The target was an HTH arsR-type domain-containing protein.

Target sequence: MTADEAETAARMFKALGDPVRLRLFSSVASHEGGEACVCDISDVGVSQPTVSHHLKKLKEAGLLTSERRGTWVYYRVQPSVLAAMGRLLAPTPTPTPAPAETPAPVPAA

Starting minibinder sequence: GPDEEADRQLAEEAEDESPEDRRILKRFVSELMTFVKRLKAQGITDQAELKRQAKANLARLVAEVGEEKVASSVLVLAQLMMALFVLNL

All structures and binding effects here were predicted by a model, and experiments might show otherwise.

The first step combined Leu75Phe and Met82Phe in binder helix 4 and was predicted to be damaging. Leu75 had rested against target Arg68, Thr71 and Val73, and Met82 against target Cys39. The variant could not be placed reliably on the target. The rigid rings may have been too bulky, though neither was tried alone. The starting design remained the parent, the design on which further substitutions were made.

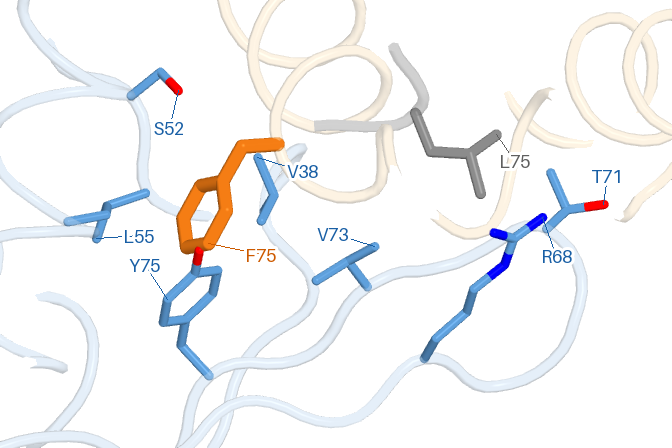
Leu75Phe is overlaid on the parent's pose near target Arg68, Thr71 and Val73, with the old side chain gray, the new one orange and target residues blue. These views use one predicted model apiece and draw its polar contacts as dashes; a bond that most other predictions lack is treated as absent in the text.

Glu67Met, in a binder loop, was disfavored by the calculation and dropped. Glu67 had touched target Gly70 and hydrogen-bonded through its own backbone to target Arg68, whereas the variant had no dependable binding mode. Methionine offers the same backbone groups, so the contacts did not readily explain this.

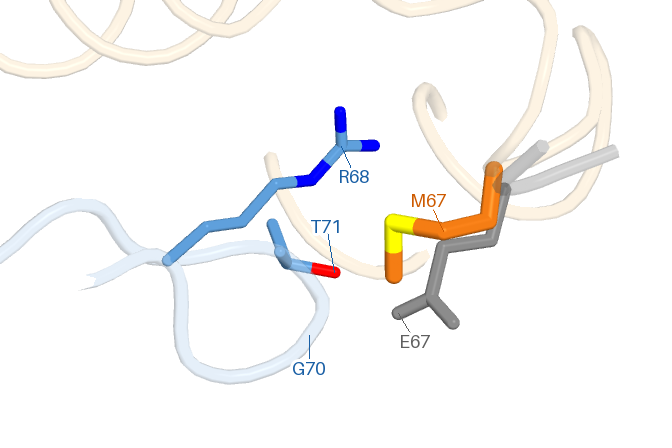
Glu67Met is overlaid on the parent's pose beside target Arg68, Gly70 and Thr71.

Asn57Leu, in binder helix 3, was predicted to be tolerated, leaving binding about the same. Neither side chain made lasting contact with the target. Hydrogen bonds appeared elsewhere, from binder Glu13 and Lys51 to the backbone of target Thr50 and Cys39 respectively, without evident benefit. The parent was retained.

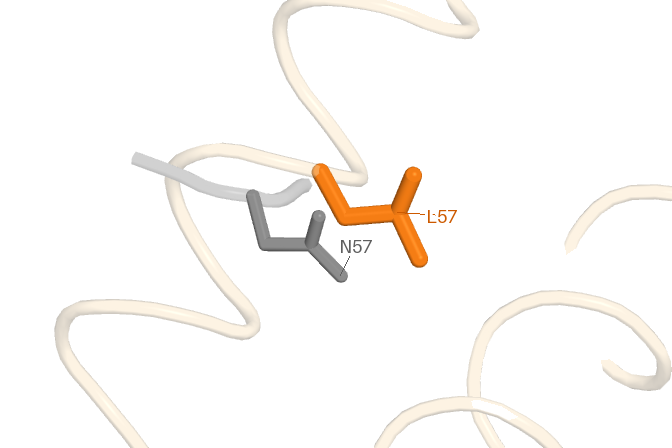
Asn57Leu is shown with no target residue near enough to draw.

With Leu80Arg in helix 4, the design was predicted to bind far better and became the parent. Leucine had lain against target Val38, Val51 and Ser52. Arginine kept the valine contacts, hydrogen-bonded to the backbone of target Val38 and Ile41, and both touched and hydrogen-bonded to target Gln48. Binder Gln9 also engaged target Ser47 and the Gln48 backbone. The gain plausibly came from adding polar contacts around Gln48 while arginine's aliphatic stem still covered the valines.

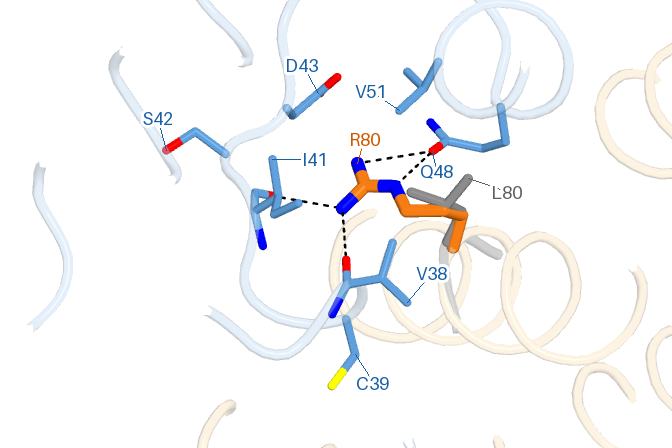
Leu80Arg is shown among target Val38, Ile41, Gln48 and Val51.

Gln79Met, at the neighboring binder position, was expected to reduce affinity greatly and was discarded. Glutamine had fitted against target Val38, Cys39 and Trp72 while hydrogen-bonding to the backbone of target Thr71 and Val73. With methionine, the model found no trustworthy complex. Methionine has a similar reach but no amide, suggesting that those bonds helped anchor helix 4.

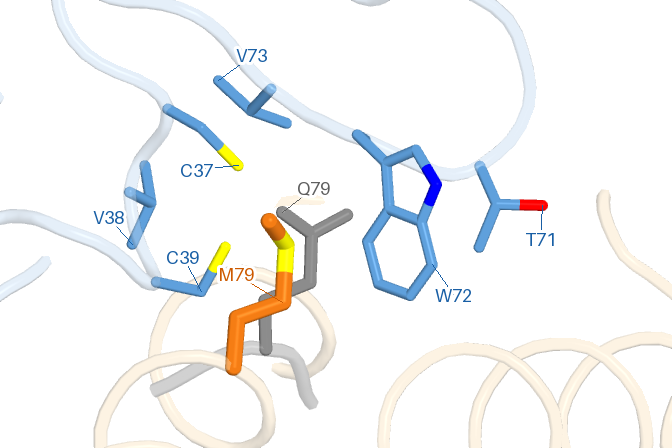
Gln79Met is shown with target Val38, Cys39, Thr71, Trp72 and Val73.

The next step paired Glu13Leu, in a binder loop, with Leu87Arg, in helix 4, and was predicted to be advantageous. Binder residue 13 touched target Pro49 before and after, although leucine is the more hydrophobic partner for a proline ring. Leu87 had lacked a stable contact, whereas Arg87 formed a salt bridge with target Asp43. Either substitution could have contributed, and both were carried forward.

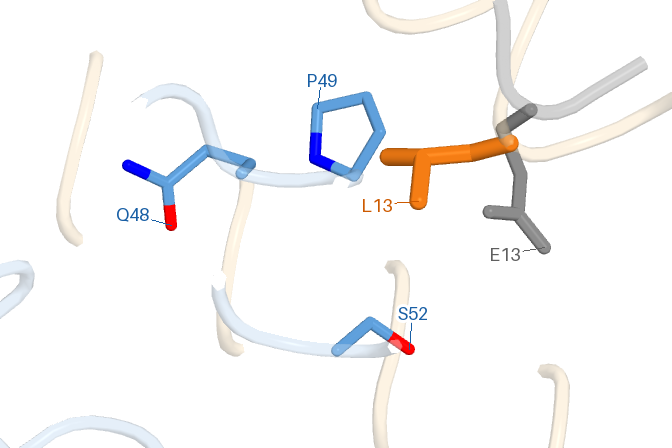
Glu13Leu is shown near target Gln48, Pro49 and Ser52.

Leu13Met left predicted binding essentially unchanged. Methionine preserved the binder loop's contact with target Pro49 and also reached target Gln48. Either hydrophobic side chain seemed adequate here, and the parent kept leucine.

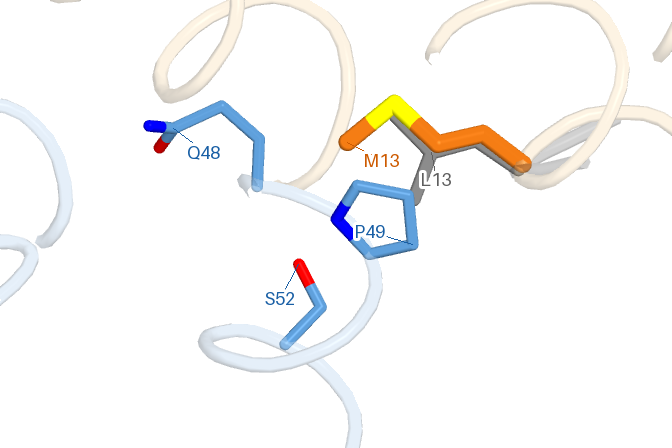
Leu13Met is shown beside target Gln48, Pro49 and Ser52.

Arg80Leu, which restored the starting residue in binder helix 4, was expected to enhance affinity and was adopted. Arginine's bonds to the backbone of target Val38 and Ile41 disappeared. Leucine nestled among target Val38, Gln48, Val51 and Ser52, and its own backbone hydrogen-bonded to Gln48, a residue it had not reached in the starting design. The preference at position 80 had therefore reversed once binder Leu13 and Arg87 were present. Perhaps the binder no longer needed Arg80 to engage the Gln48 region, leaving leucine the better match for the valines.

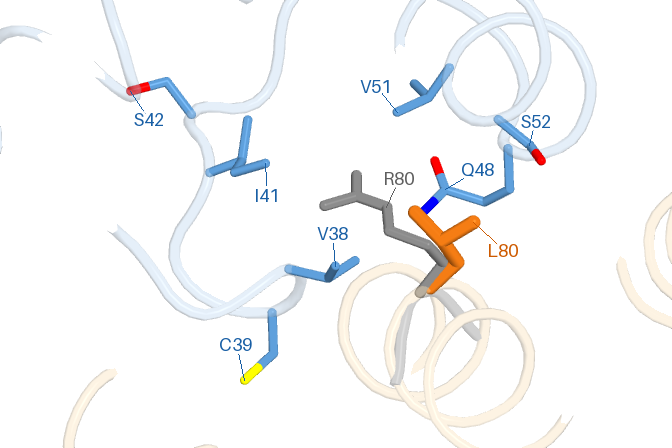
Arg80Leu is shown among target Val38, Ile41, Gln48, Val51 and Ser52.

The calculation strongly disfavored Gln79Ile in binder helix 4, so the parent stood. Glutamine had contacted target Val38 and Trp72 and bonded to the target Thr71 backbone, but the isoleucine variant had no reliable placement. As with methionine, a nonpolar side chain apparently could not replace an amide facing the target's main chain.

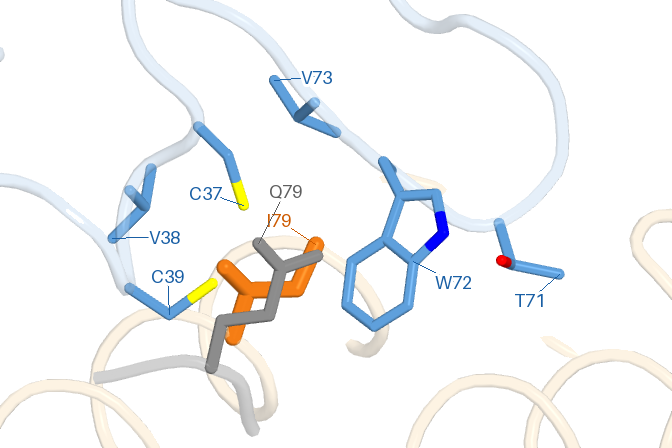
Gln79Ile is overlaid on the parent's pose near target Val38, Thr71, Trp72 and Val73.

A variant carrying Leu13Met and Leu80Ile was predicted to bind far worse and was set aside. Met13 still touched target Pro49, and Ile80 still met target Val38, Val51 and Ser52, but both positions lost target Gln48. Binder Gln9 also let go of target Ser47 and Gln48, and binder Glu12 of target Pro49. Leu13Met had been tolerated in an earlier parent, which cast suspicion on isoleucine without isolating its effect.

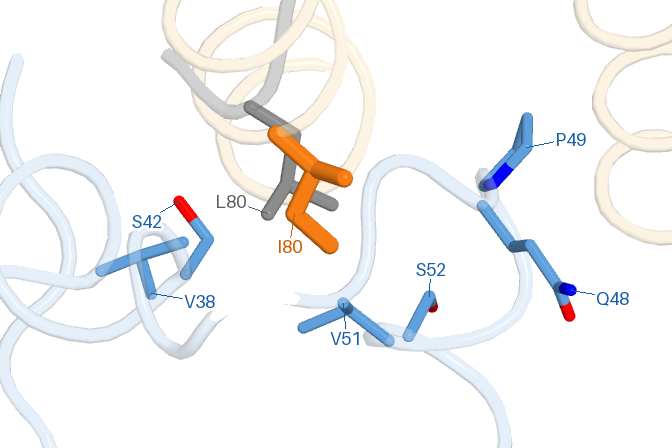
Leu80Ile is shown with target Val38, Gln48, Val51 and Ser52.

Leu80Val alone was predicted to be severely damaging, and leucine stayed. Valine touched target Pro49, Val51 and Ser52 but lost Val38 and Gln48, and the same contacts of binder Gln9 and Glu12 vanished. Valine and isoleucine both branch close to the backbone. That shape may have seated helix 4 differently and drawn binder helix 1 away from the target.

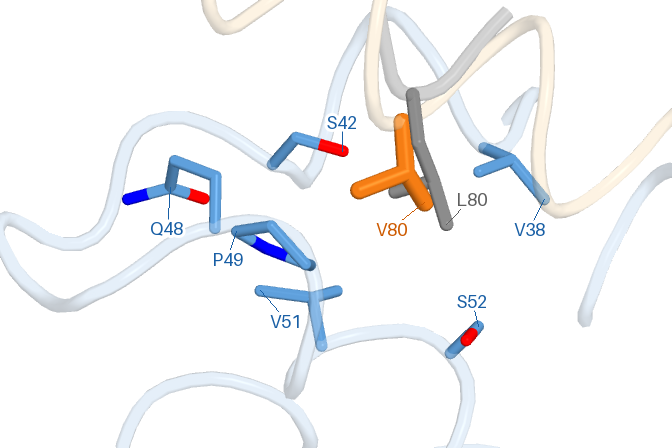
Leu80Val is shown with target Val38, Gln48, Pro49, Val51 and Ser52.

In binder helix 3, Lys55Thr was expected to reduce affinity sharply and was not kept. Lysine had stretched along target Cys39 and Trp72 and formed a salt bridge with target Asp40. The short, neutral threonine retained only Trp72, while binder Leu58 lost its own contact with that ring. Lost reach and charge probably outweighed the new contacts elsewhere, such as a hydrogen bond from binder Glu12 to target Ser47.

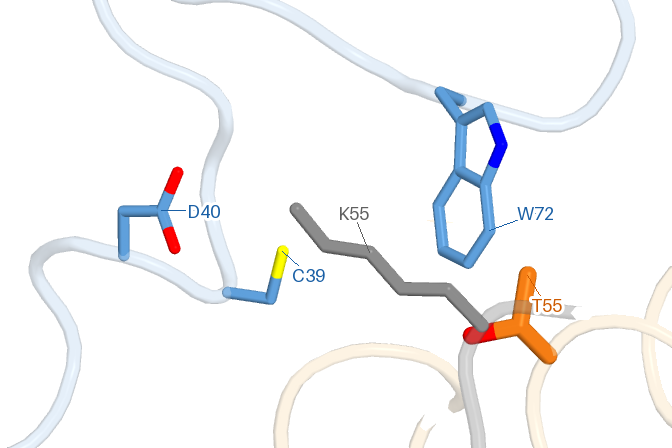
Lys55Thr is shown beside target Cys39, Asp40 and Trp72.

Ala59Asn in helix 3 and Leu84Trp in helix 4 were together favored by the calculation and entered the parent. Alanine had only grazed target Thr71, whereas asparagine hydrogen-bonded to it and leaned on target Trp72. Tryptophan kept leucine's contact with target Gln48 while offering a broader surface. Their separate contributions were unresolved. Binder Leu58 gained contact with target Thr71, and binder Lys55 lost its salt bridge to target Asp40, so that bridge alone may not have explained the result with threonine.

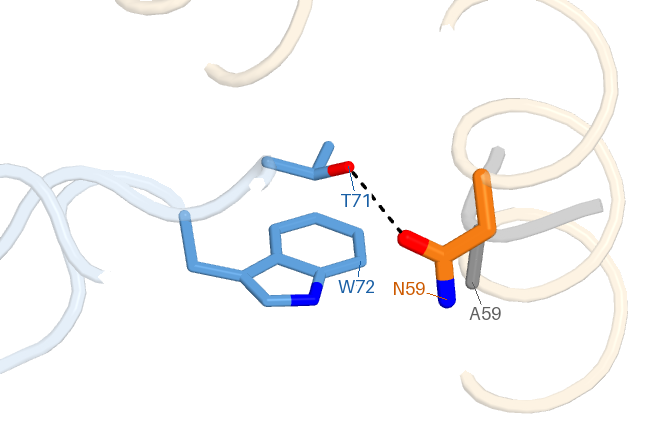
Ala59Asn is shown next to target Thr71 and Trp72.

The pair Glu67Gln, in a binder loop, and Ser72Glu, in helix 4, was predicted to be tolerated with no clear gain. Gln67 preserved the backbone hydrogen bond to target Arg68 and the contact with target Gly70. Glu72 exchanged serine's bond to Arg68 for a salt bridge with target Lys59, a hydrogen bond to target Ser66 and contact with target Val73. The exchange appeared roughly even, and the parent was unchanged.

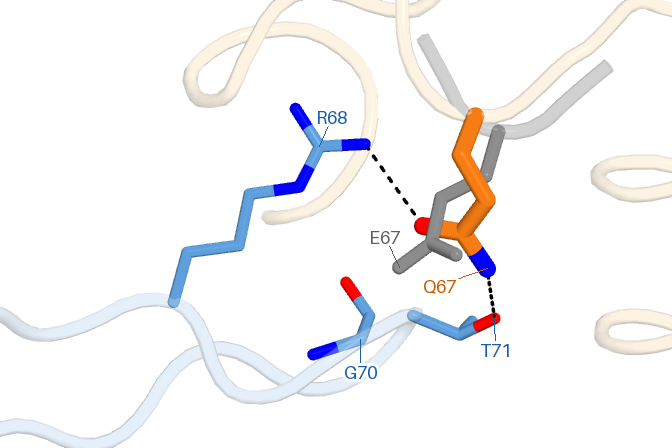
Glu67Gln is shown near target Arg68, Gly70 and Thr71.

With Leu58Ile and Asn59Asp in helix 3, the binder was predicted to bind worse, and neither was retained. Leu58 had spanned target Thr71 and Trp72, but isoleucine reached only Trp72. Asp59 kept asparagine's contacts and added a hydrogen bond to Trp72. Elsewhere, binder Glu12 and Lys51 lost hydrogen bonds to target Ser47 and Cys39 respectively. Poorer packing or the added negative charge could have been responsible.

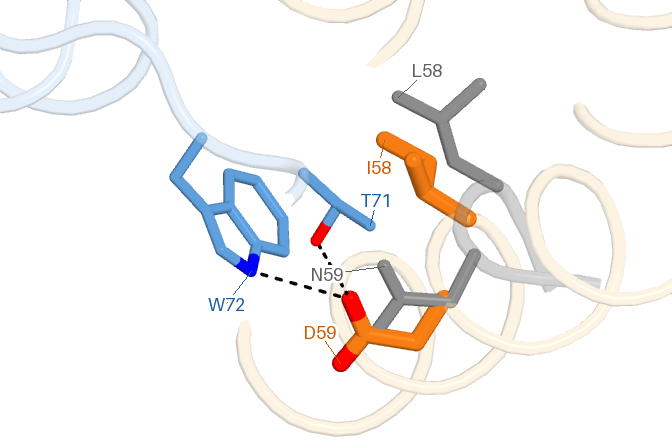
Asn59Asp and Leu58Ile are shown beside target Thr71 and Trp72.

Leu77Lys, in binder helix 4, was expected to leave affinity about where it was. Leucine had rested on target Ser52, which lysine merely brushed. A salt bridge appeared between binder Asp16 and target Lys56, while binder Glu12 lost its bond to target Ser47. The Ser52 contact seemed minor or easily compensated, and the parent kept leucine.

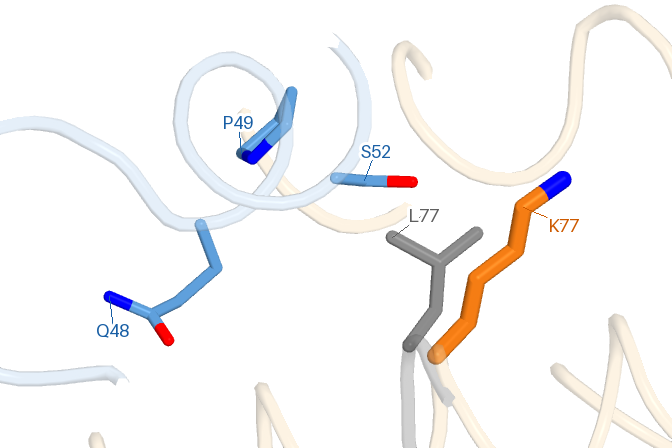
Leu77Lys is shown near target Gln48, Pro49 and Ser52.

Combining Lys55Val in helix 3 with Gln79Glu in helix 4 was predicted to be highly damaging, and the pair was rejected. Valine touched target Trp72, as lysine had. Glu79 kept contact with target Val38 and Trp72 and the bond to the Val73 backbone, but lost the bond to the Thr71 backbone. The salt bridge from binder Arg87 to target Asp43 also disappeared. Charged glutamate cannot donate a hydrogen bond as glutamine does, which offered one explanation, although shortening residue 55 may also have mattered.

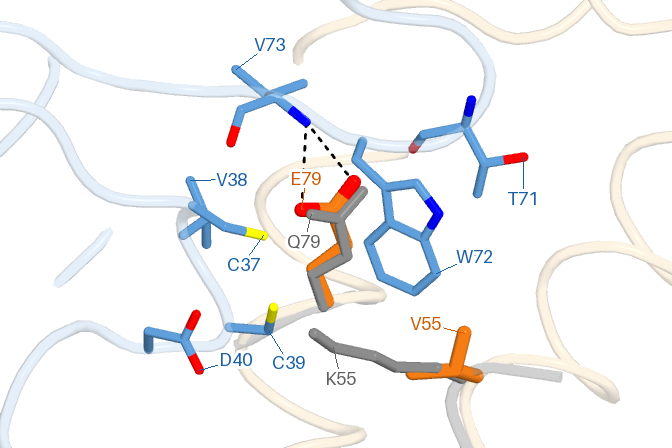
Gln79Glu and Lys55Val are shown with target Val38, Cys39, Asp40, Thr71, Trp72 and Val73.

The best design overall carried Glu13Leu, Ala59Asn, Leu84Trp and Leu87Arg, with leucine back at position 80. It was predicted to bind far better than the starting design, through a confidently modelled interface.

Final sequence: GPDEEADRQLAELAEDESPEDRRILKRFVSELMTFVKRLKAQGITDQAELKRQAKANLNRLVAEVGEEKVASSVLVLAQLMMAWFVRNL

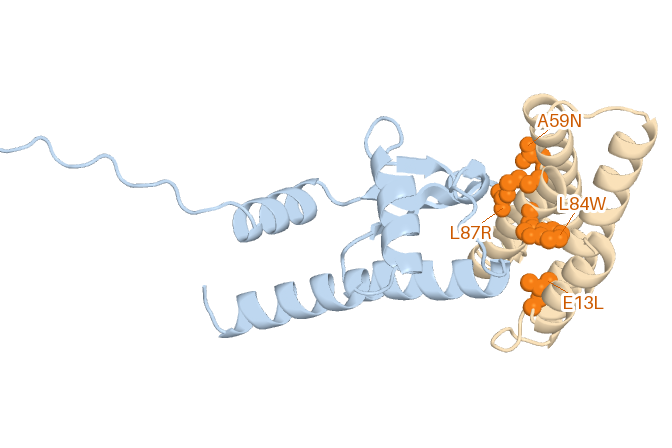
The final complex is shown with the target pale blue, the binder pale orange and side chains that differ from the start as orange spheres.

The predictions favored an interface centered on binder helix 4. Position 79 called for glutamine, lying against target Val38 and Trp72 and bonding to the backbone of Thr71 and Val73. Position 80 needed to cover target Val38 and Val51 while engaging Gln48, which arginine did in the starting background and leucine did later. Helix 3 supported this with Lys55, Leu58 and Asn59 around target Thr71 and Trp72. Asn59 was favored jointly with Trp84 on target Gln48, as was Leu13 on target Pro49 jointly with Arg87 opposite target Asp43.

The predictions argued against nonpolar replacements for binder Gln79, beta-branched residues at 80, threonine at 55 and methionine at 67. They also disfavored three pairs: phenylalanines at 75 and 82, Ile58 with Asp59, and Val55 with Glu79. Binder positions 57 and 77 accepted the substitutions tried with little predicted effect.